Side-chain swaps in a minibinder

The target is a tetrapyrrole methylase domain-containing protein from Gammaproteobacteria.

Target sequence: MQGSLVCTGTGITLGSHISPLSRSYIEQADVVFVLVADGITEKWIEQMNADVRSLQPYYQEGKSRMITYREMVAAMLAEVTAGKKVVGAFYGHPGVFAWVPHNAIEQARKLYHGYVGQFF

Starting binder sequence: SITEEQGLLIQVLEMDPSLLSAPLRRLRRAALRYIARFEEADRRGDDEGMERANQGLDRVRRAVVREIRSQ

All structures and effects on binding here are a prediction model's informed guesses, not measurements.

Q: Is E51R predicted to make the starting design, the initial incumbent, a better binder?

A: No, a far worse one. In helix 3, the binder's Glu51 hydrogen-bonds to the target's Ser64 and the backbone of Arg65 and Met66. With arginine, no reliable complex emerges. A carboxylate can accept hydrogen bonds from backbone amides, a job arginine probably cannot take over.

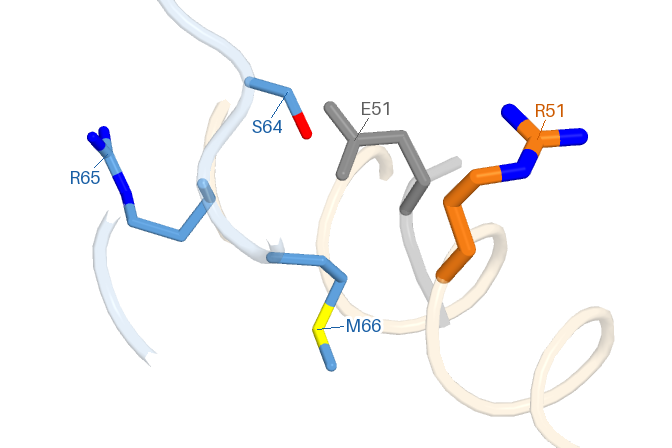
E51R beside the target's Ser64, Arg65 and Met66, with the old side chain gray, the new one orange and target residues blue. Each close-up shows one of several predicted models, with close polar atoms joined by dashes; the text follows the consensus of the predictions, so the two can differ.

Q: Does R62Q compromise predicted binding relative to the incumbent?

A: No, it roughly matches it, and the incumbent stays. Arginine and glutamine at this helix 3 position both merely graze the target's Glu61, so the charge probably contributes little.

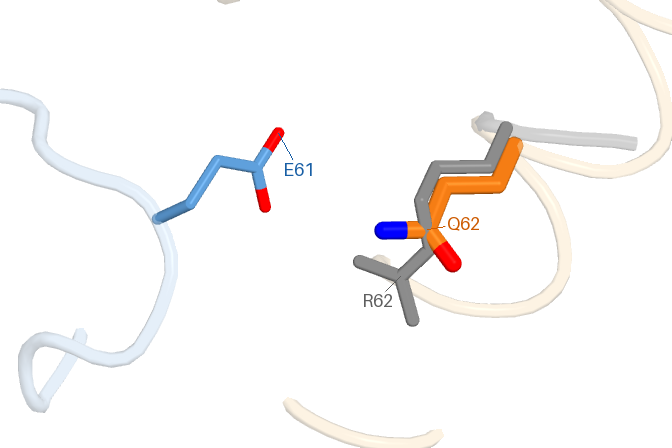
R62Q with the target's Glu61.

Q: Does T3P reduce the binder's predicted affinity?

A: No, affinity seems to increase, and this design becomes the incumbent. Early in helix 1, the binder's Thr3 rests against the target's Gln56 and Tyr91; proline meets Leu35, Gln56 and Tyr59. The binder's Gln11 also reaches the target's Ile12, while its Ile2 leaves the target's Gln60. Proline is well tolerated in a helix's first turn, and its compact ring plausibly suits this largely nonpolar patch.

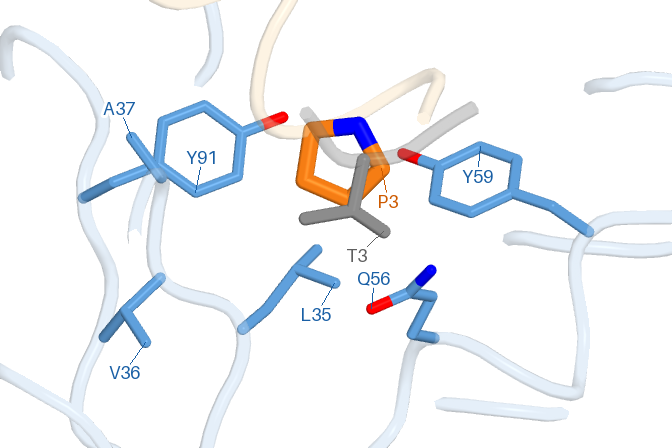
T3P among the target's Leu35, Gln56, Tyr59 and Tyr91.

Q: Rank E4I with D47M against the incumbent: which is expected to bind more strongly?

A: The incumbent, by far. The binder's Glu4, in helix 1, only brushes the target's Ala37, but Asp47, in helix 3, forms a salt bridge with the target's Arg70. The new design cannot be placed confidently. Losing that bridge is a plausible cause, though neither swap is tested alone.

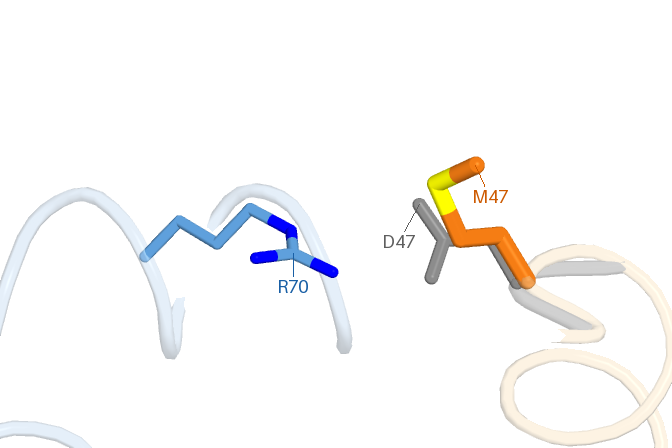
D47M laid onto the earlier design's pose, with the target's Arg70.

Q: Would E51L tighten or loosen the modelled grip on the target?

A: Loosen it greatly. Leucine cannot replace the hydrogen bonds from the binder's Glu51 to the target's Ser64 and nearby backbone, and the pose again becomes uncertain. Since a neutral side chain fares badly too, losing these bonds explains both swaps better than charge repulsion does.

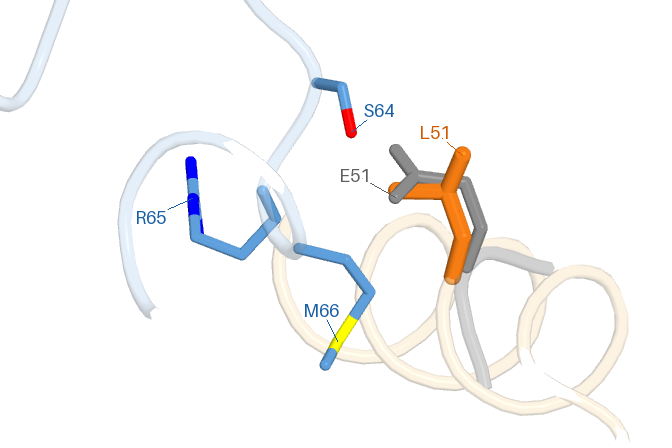
E51L laid onto the earlier design's pose, with the target's Ser64, Arg65 and Met66.

Q: Is N54E predicted to make this a better binder?

A: No, it is about the same and is not kept. The binder's Asn54, in helix 3, lies against the target's Arg65. Glutamate adds a salt bridge there, and touches and hydrogen-bonds to the target's Tyr69, while the binder's Leu9 loses the target's Phe97. The gains may be offset by that loss or by the cost of taking a charge out of water.

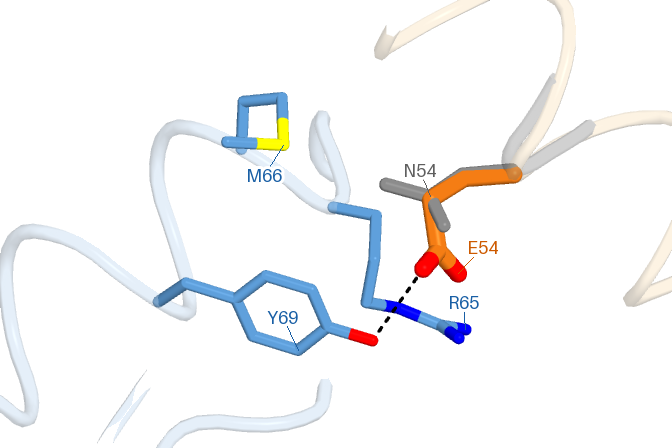
N54E with the target's Arg65, Met66 and Tyr69.

Q: Do P3S and E14N together compromise predicted binding?

A: Yes, severely. Serine gives up the binder's Pro3 packing against the target's Leu35 and Tyr59, hardly reaching even Gln56. Further along helix 1, Glu14 leans on the target's His93, whereas asparagine only skims His93 and Ile12. Both sites lose contact, so the blame cannot be divided.

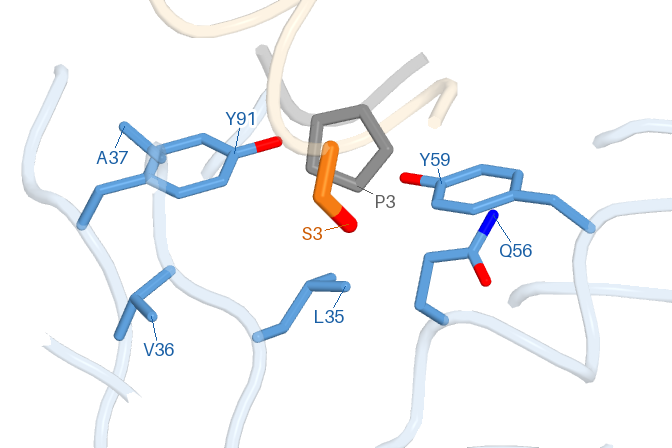
P3S with the target's Leu35, Gln56, Tyr59 and Tyr91.

Q: Does Q6F reduce predicted affinity?

A: Yes, affinity seems to decrease. The binder's Gln6, in helix 1, touches and hydrogen-bonds to the target's Tyr91. Phenylalanine instead meets the target's Val96 and Phe97, and the binder's Leu9, Gln11 and Ile35 lose contacts, although its Pro3 backbone gains a hydrogen bond to Tyr91. The ring may disturb more packing than it adds.

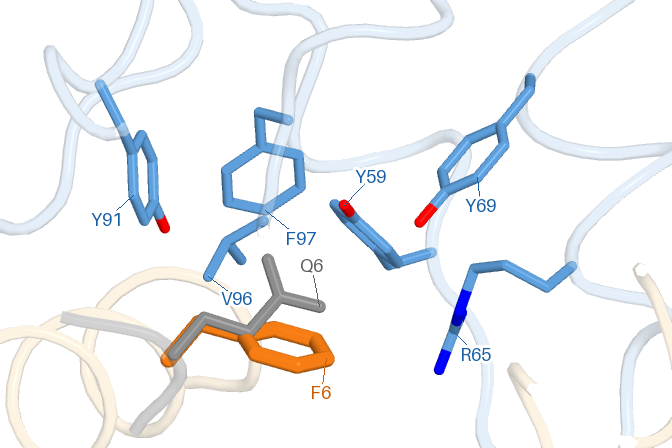
Q6F with the target's Tyr91, Val96 and Phe97.

Q: Rank E4K with D58P against the incumbent: which is expected to bind more strongly?

A: The incumbent, by a wide margin; the pair yields no trustworthy pose. Lysine reverses the charge of the binder's peripheral Glu4. Proline removes the salt bridge from the binder's Asp58 to the target's Arg65 and could kink helix 3. That makes proline the likelier culprit, though its effect is not isolated.

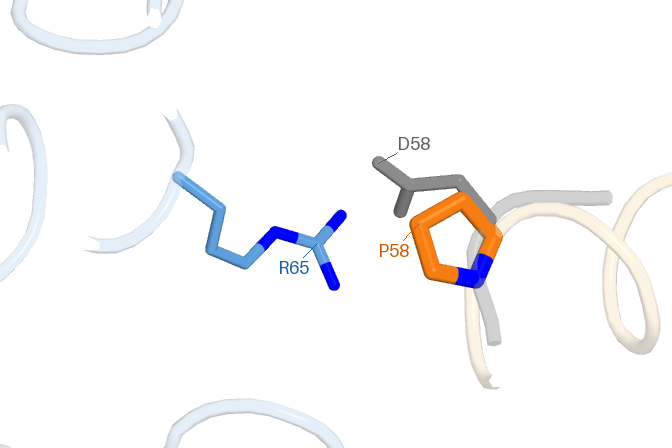
D58P with the target's Arg65.

Q: Would I10L with F38M tighten or loosen the modelled grip?

A: Loosen it sharply. The binder's Ile10, in helix 1, nestles among the target's Ile12, Tyr91, His93 and Phe97, while Phe38, in helix 2, sits against the target's Met66 and Trp99. Both replacements are hydrophobic, yet the model cannot settle on a complex. Shape probably matters at one or both sites.

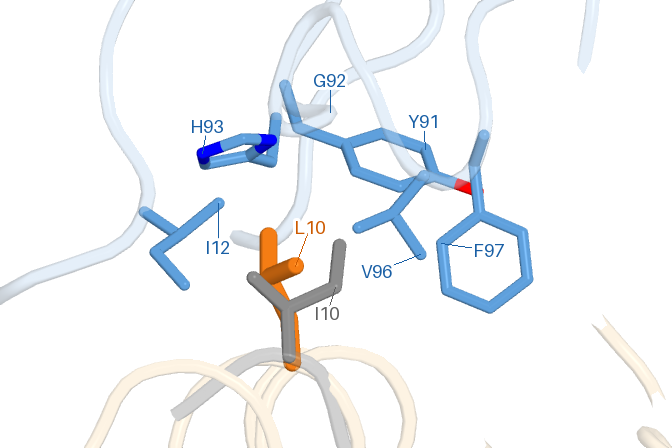
I10L laid onto the earlier design's pose, with the target's Ile12, Tyr91, His93 and Phe97.

Q: Is I10N predicted to make this a better binder?

A: No, a worse one. Of isoleucine's partners on the target, asparagine retains only Tyr91, and the binder's Gln6 loses its hydrogen bond to that residue. A small polar amide seems a poor filling for this hydrophobic, aromatic site.

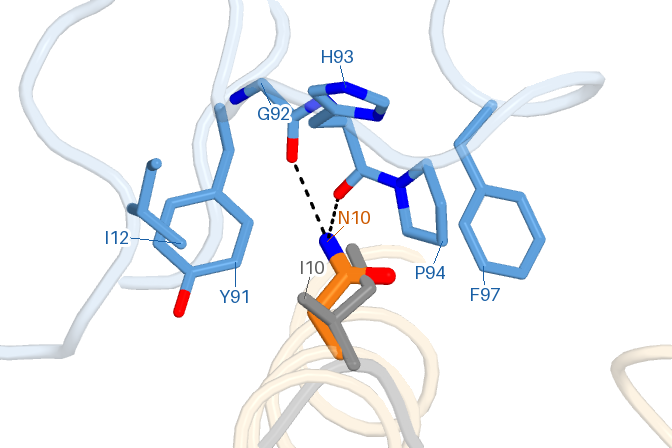
I10N with the target's Ile12, Tyr91, His93 and Phe97.

Q: Does F38Y compromise predicted binding?

A: Yes, badly, leaving no dependable pose. Tyrosine adds only a hydroxyl to the binder's Phe38, so the ring's site against the target's Met66 and Trp99 may lack room or a hydrogen-bond partner for it.

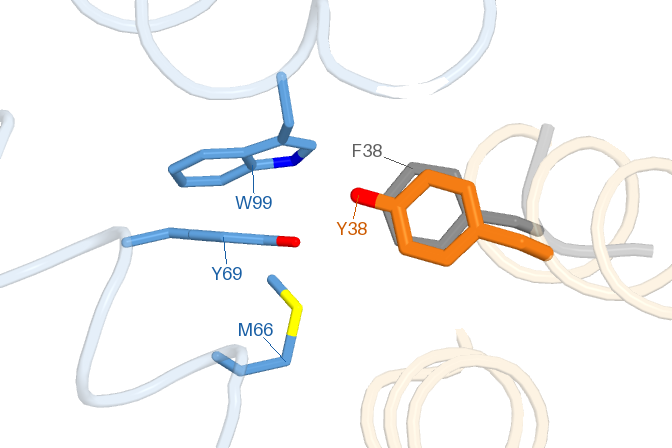
F38Y with the target's Met66, Tyr69 and Trp99.

Q: Do Q6N and E14R together reduce predicted affinity?

A: No, affinity seems to increase, and both swaps enter the incumbent. The binder's shorter Asn6 preserves the hydrogen bond to the target's Tyr91 and adds contact with Phe97. Where Glu14 simply touched the target's His93, arginine hydrogen-bonds to it and lies along the target's Ile12. The binder's Leu13 and Phe38 also gain the target's Phe97 and Val96, respectively, while its Ile35 loses Val96. Either swap could drive the gain.

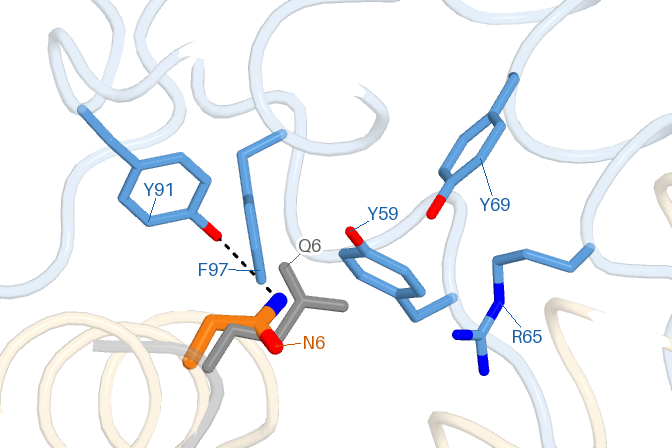
Q6N with the target's Tyr91 and Phe97.

Q: Rank L13F against the incumbent: which is expected to bind more strongly?

A: The incumbent. The binder's Leu13, in helix 1, fits against the target's Phe97, but phenylalanine scarcely reaches it. The larger, flatter side chain apparently cannot adopt an equally useful position.

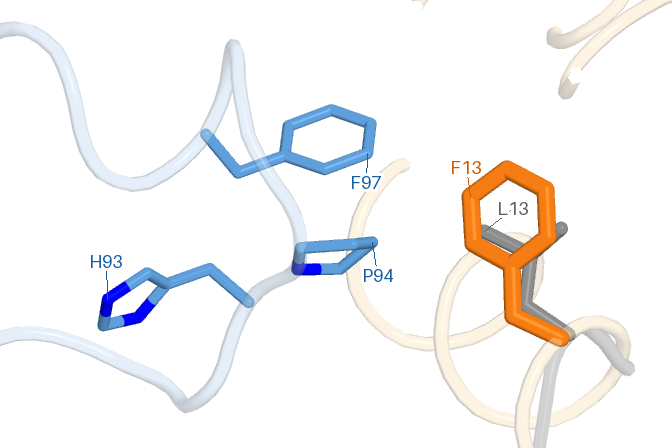
L13F with the target's His93, Pro94 and Phe97.

Q: Would E4Q with D42Y tighten or loosen the modelled grip?

A: Loosen it considerably. The binder's position 4 still just grazes the target's Ala37. In helix 2, Asp42 hydrogen-bonds to the target's Trp99; tyrosine rests against Trp99 and bonds to the target's Glu106 instead. The binder's Pro3, Leu13 and Arg14 each lose a contact. The bulky ring may shift the binder, but E4Q cannot be cleared.

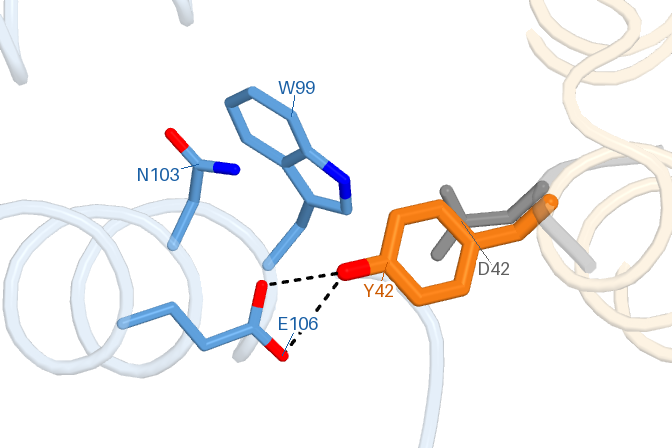
D42Y with the target's Trp99, Asn103 and Glu106.

Q: Are I2V and D58E together predicted to make this a better binder?

A: No, a far worse one. At the start of helix 1, valine keeps isoleucine's contact with the target's Tyr59, and the binder's Glu58 keeps the salt bridge to the target's Arg65. These contacts do not explain the large drop, though the binder's Pro3, Leu13 and Arg14 again lose some packing.

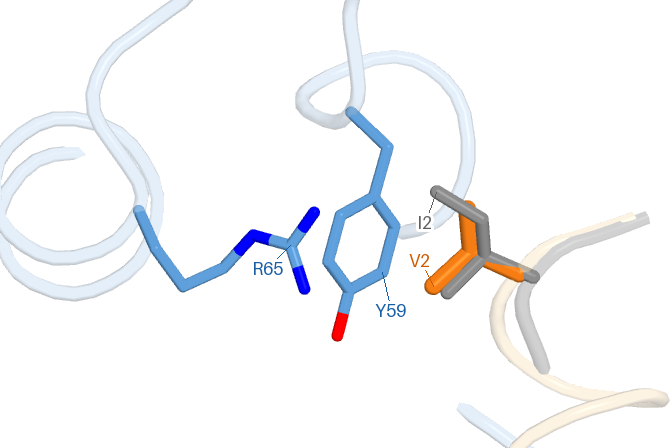
I2V with the target's Tyr59 and Arg65.

Q: Does P3W compromise predicted binding?

A: Yes, heavily. Tryptophan retains proline's partners on the target, now Leu35, Gln56, Tyr59 and Tyr91, adds Val36 and Ala37, and hydrogen-bonds to the Val36 backbone. However, the binder's Ile10 and Gln11 lose the target's Ile12, and its Leu13 loses Phe97. The large ring may lever helix 1 away, so local gains cost packing further along.

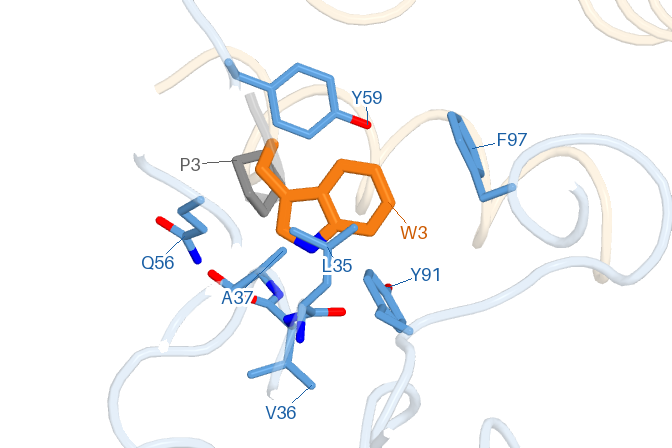
P3W among the target's Leu35, Val36, Ala37, Gln56, Tyr59 and Tyr91.

Q: Do R14W and D47Y together reduce predicted affinity?

A: Yes, it seems to fall steeply, and no convincing complex forms. Aromatic rings replace both the binder's Arg14, which hydrogen-bonds to the target's His93, and its Asp47, which pairs with the target's Arg70. Either loss could be responsible.

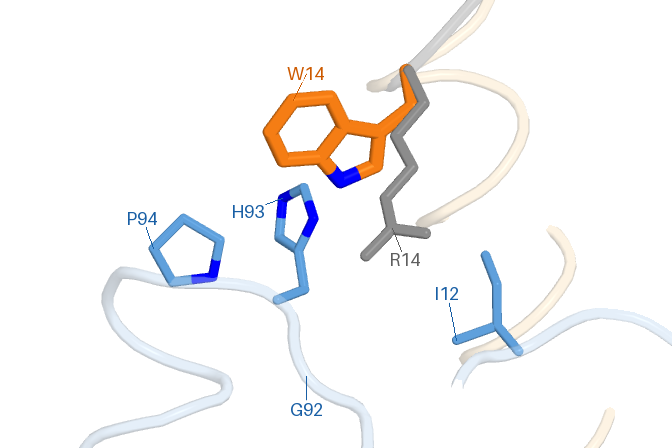
R14W laid onto the earlier design's pose, with the target's Ile12, Gly92 and His93.

Q: Rank D47E with N54H against the incumbent: which is expected to bind more strongly?

A: The new design appears stronger and takes over. The binder's Glu47 maintains the salt bridge to the target's Arg70. His54 keeps asparagine's contact with the target's Arg65 and adds packing and a hydrogen bond with Tyr69. The ring may suit this spot, but N54E also reached Tyr69 without benefit, and the longer acid at 47 could contribute.

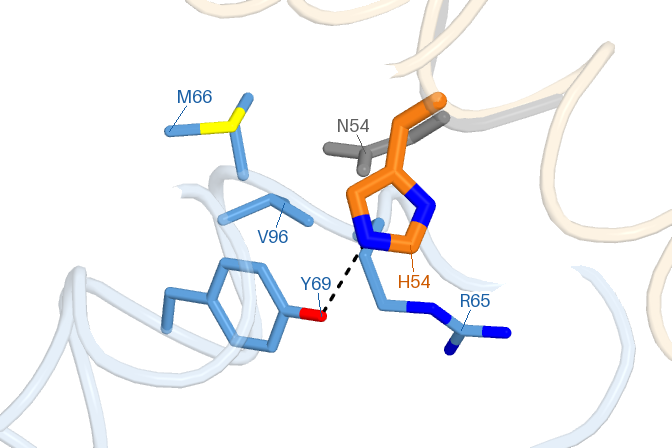
N54H with the target's Arg65, Met66, Tyr69 and Val96.

That design is the best overall. It carries T3P, Q6N, E14R, D47E and N54H, has a confidently modelled interface, and is predicted to bind far better than the starting design.

Final binder sequence: SIPEENGLLIQVLRMDPSLLSAPLRRLRRAALRYIARFEEADRRGDEEGMERAHQGLDRVRRAVVREIRSQ

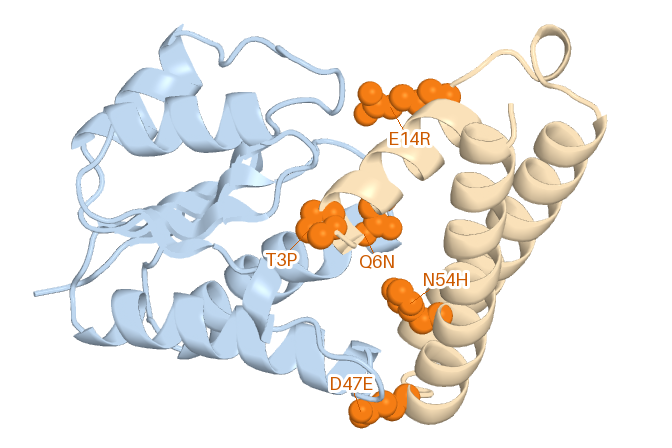
The final complex, with the target pale blue, the binder pale orange and side chains that differ from the start as orange spheres.

In the binder's helix 1, the predictions favor compact proline at 3 against the target's Leu35 and Tyr59, a small amide at 6 bonding to Tyr91, and isoleucine at 10 and leucine at 13 against Phe97. Arginine at 14, introduced alongside Asn6, bonds to the target's His93. In helix 2, they favor phenylalanine at 38 against the target's Met66 and Trp99, with Asp42 bonding to Trp99.

In helix 3, they favor glutamate at 51 for the target's Ser64 and neighbouring backbone. Less directly, they support acids at 47 and 58 facing the target's Arg70 and Arg65, and histidine at 54 beside Tyr69. They argue against bulky aromatics at binder positions 3, 6 and 13, a polar residue at 10, a hydroxyl at 38, and any loss of the carboxylate at 51.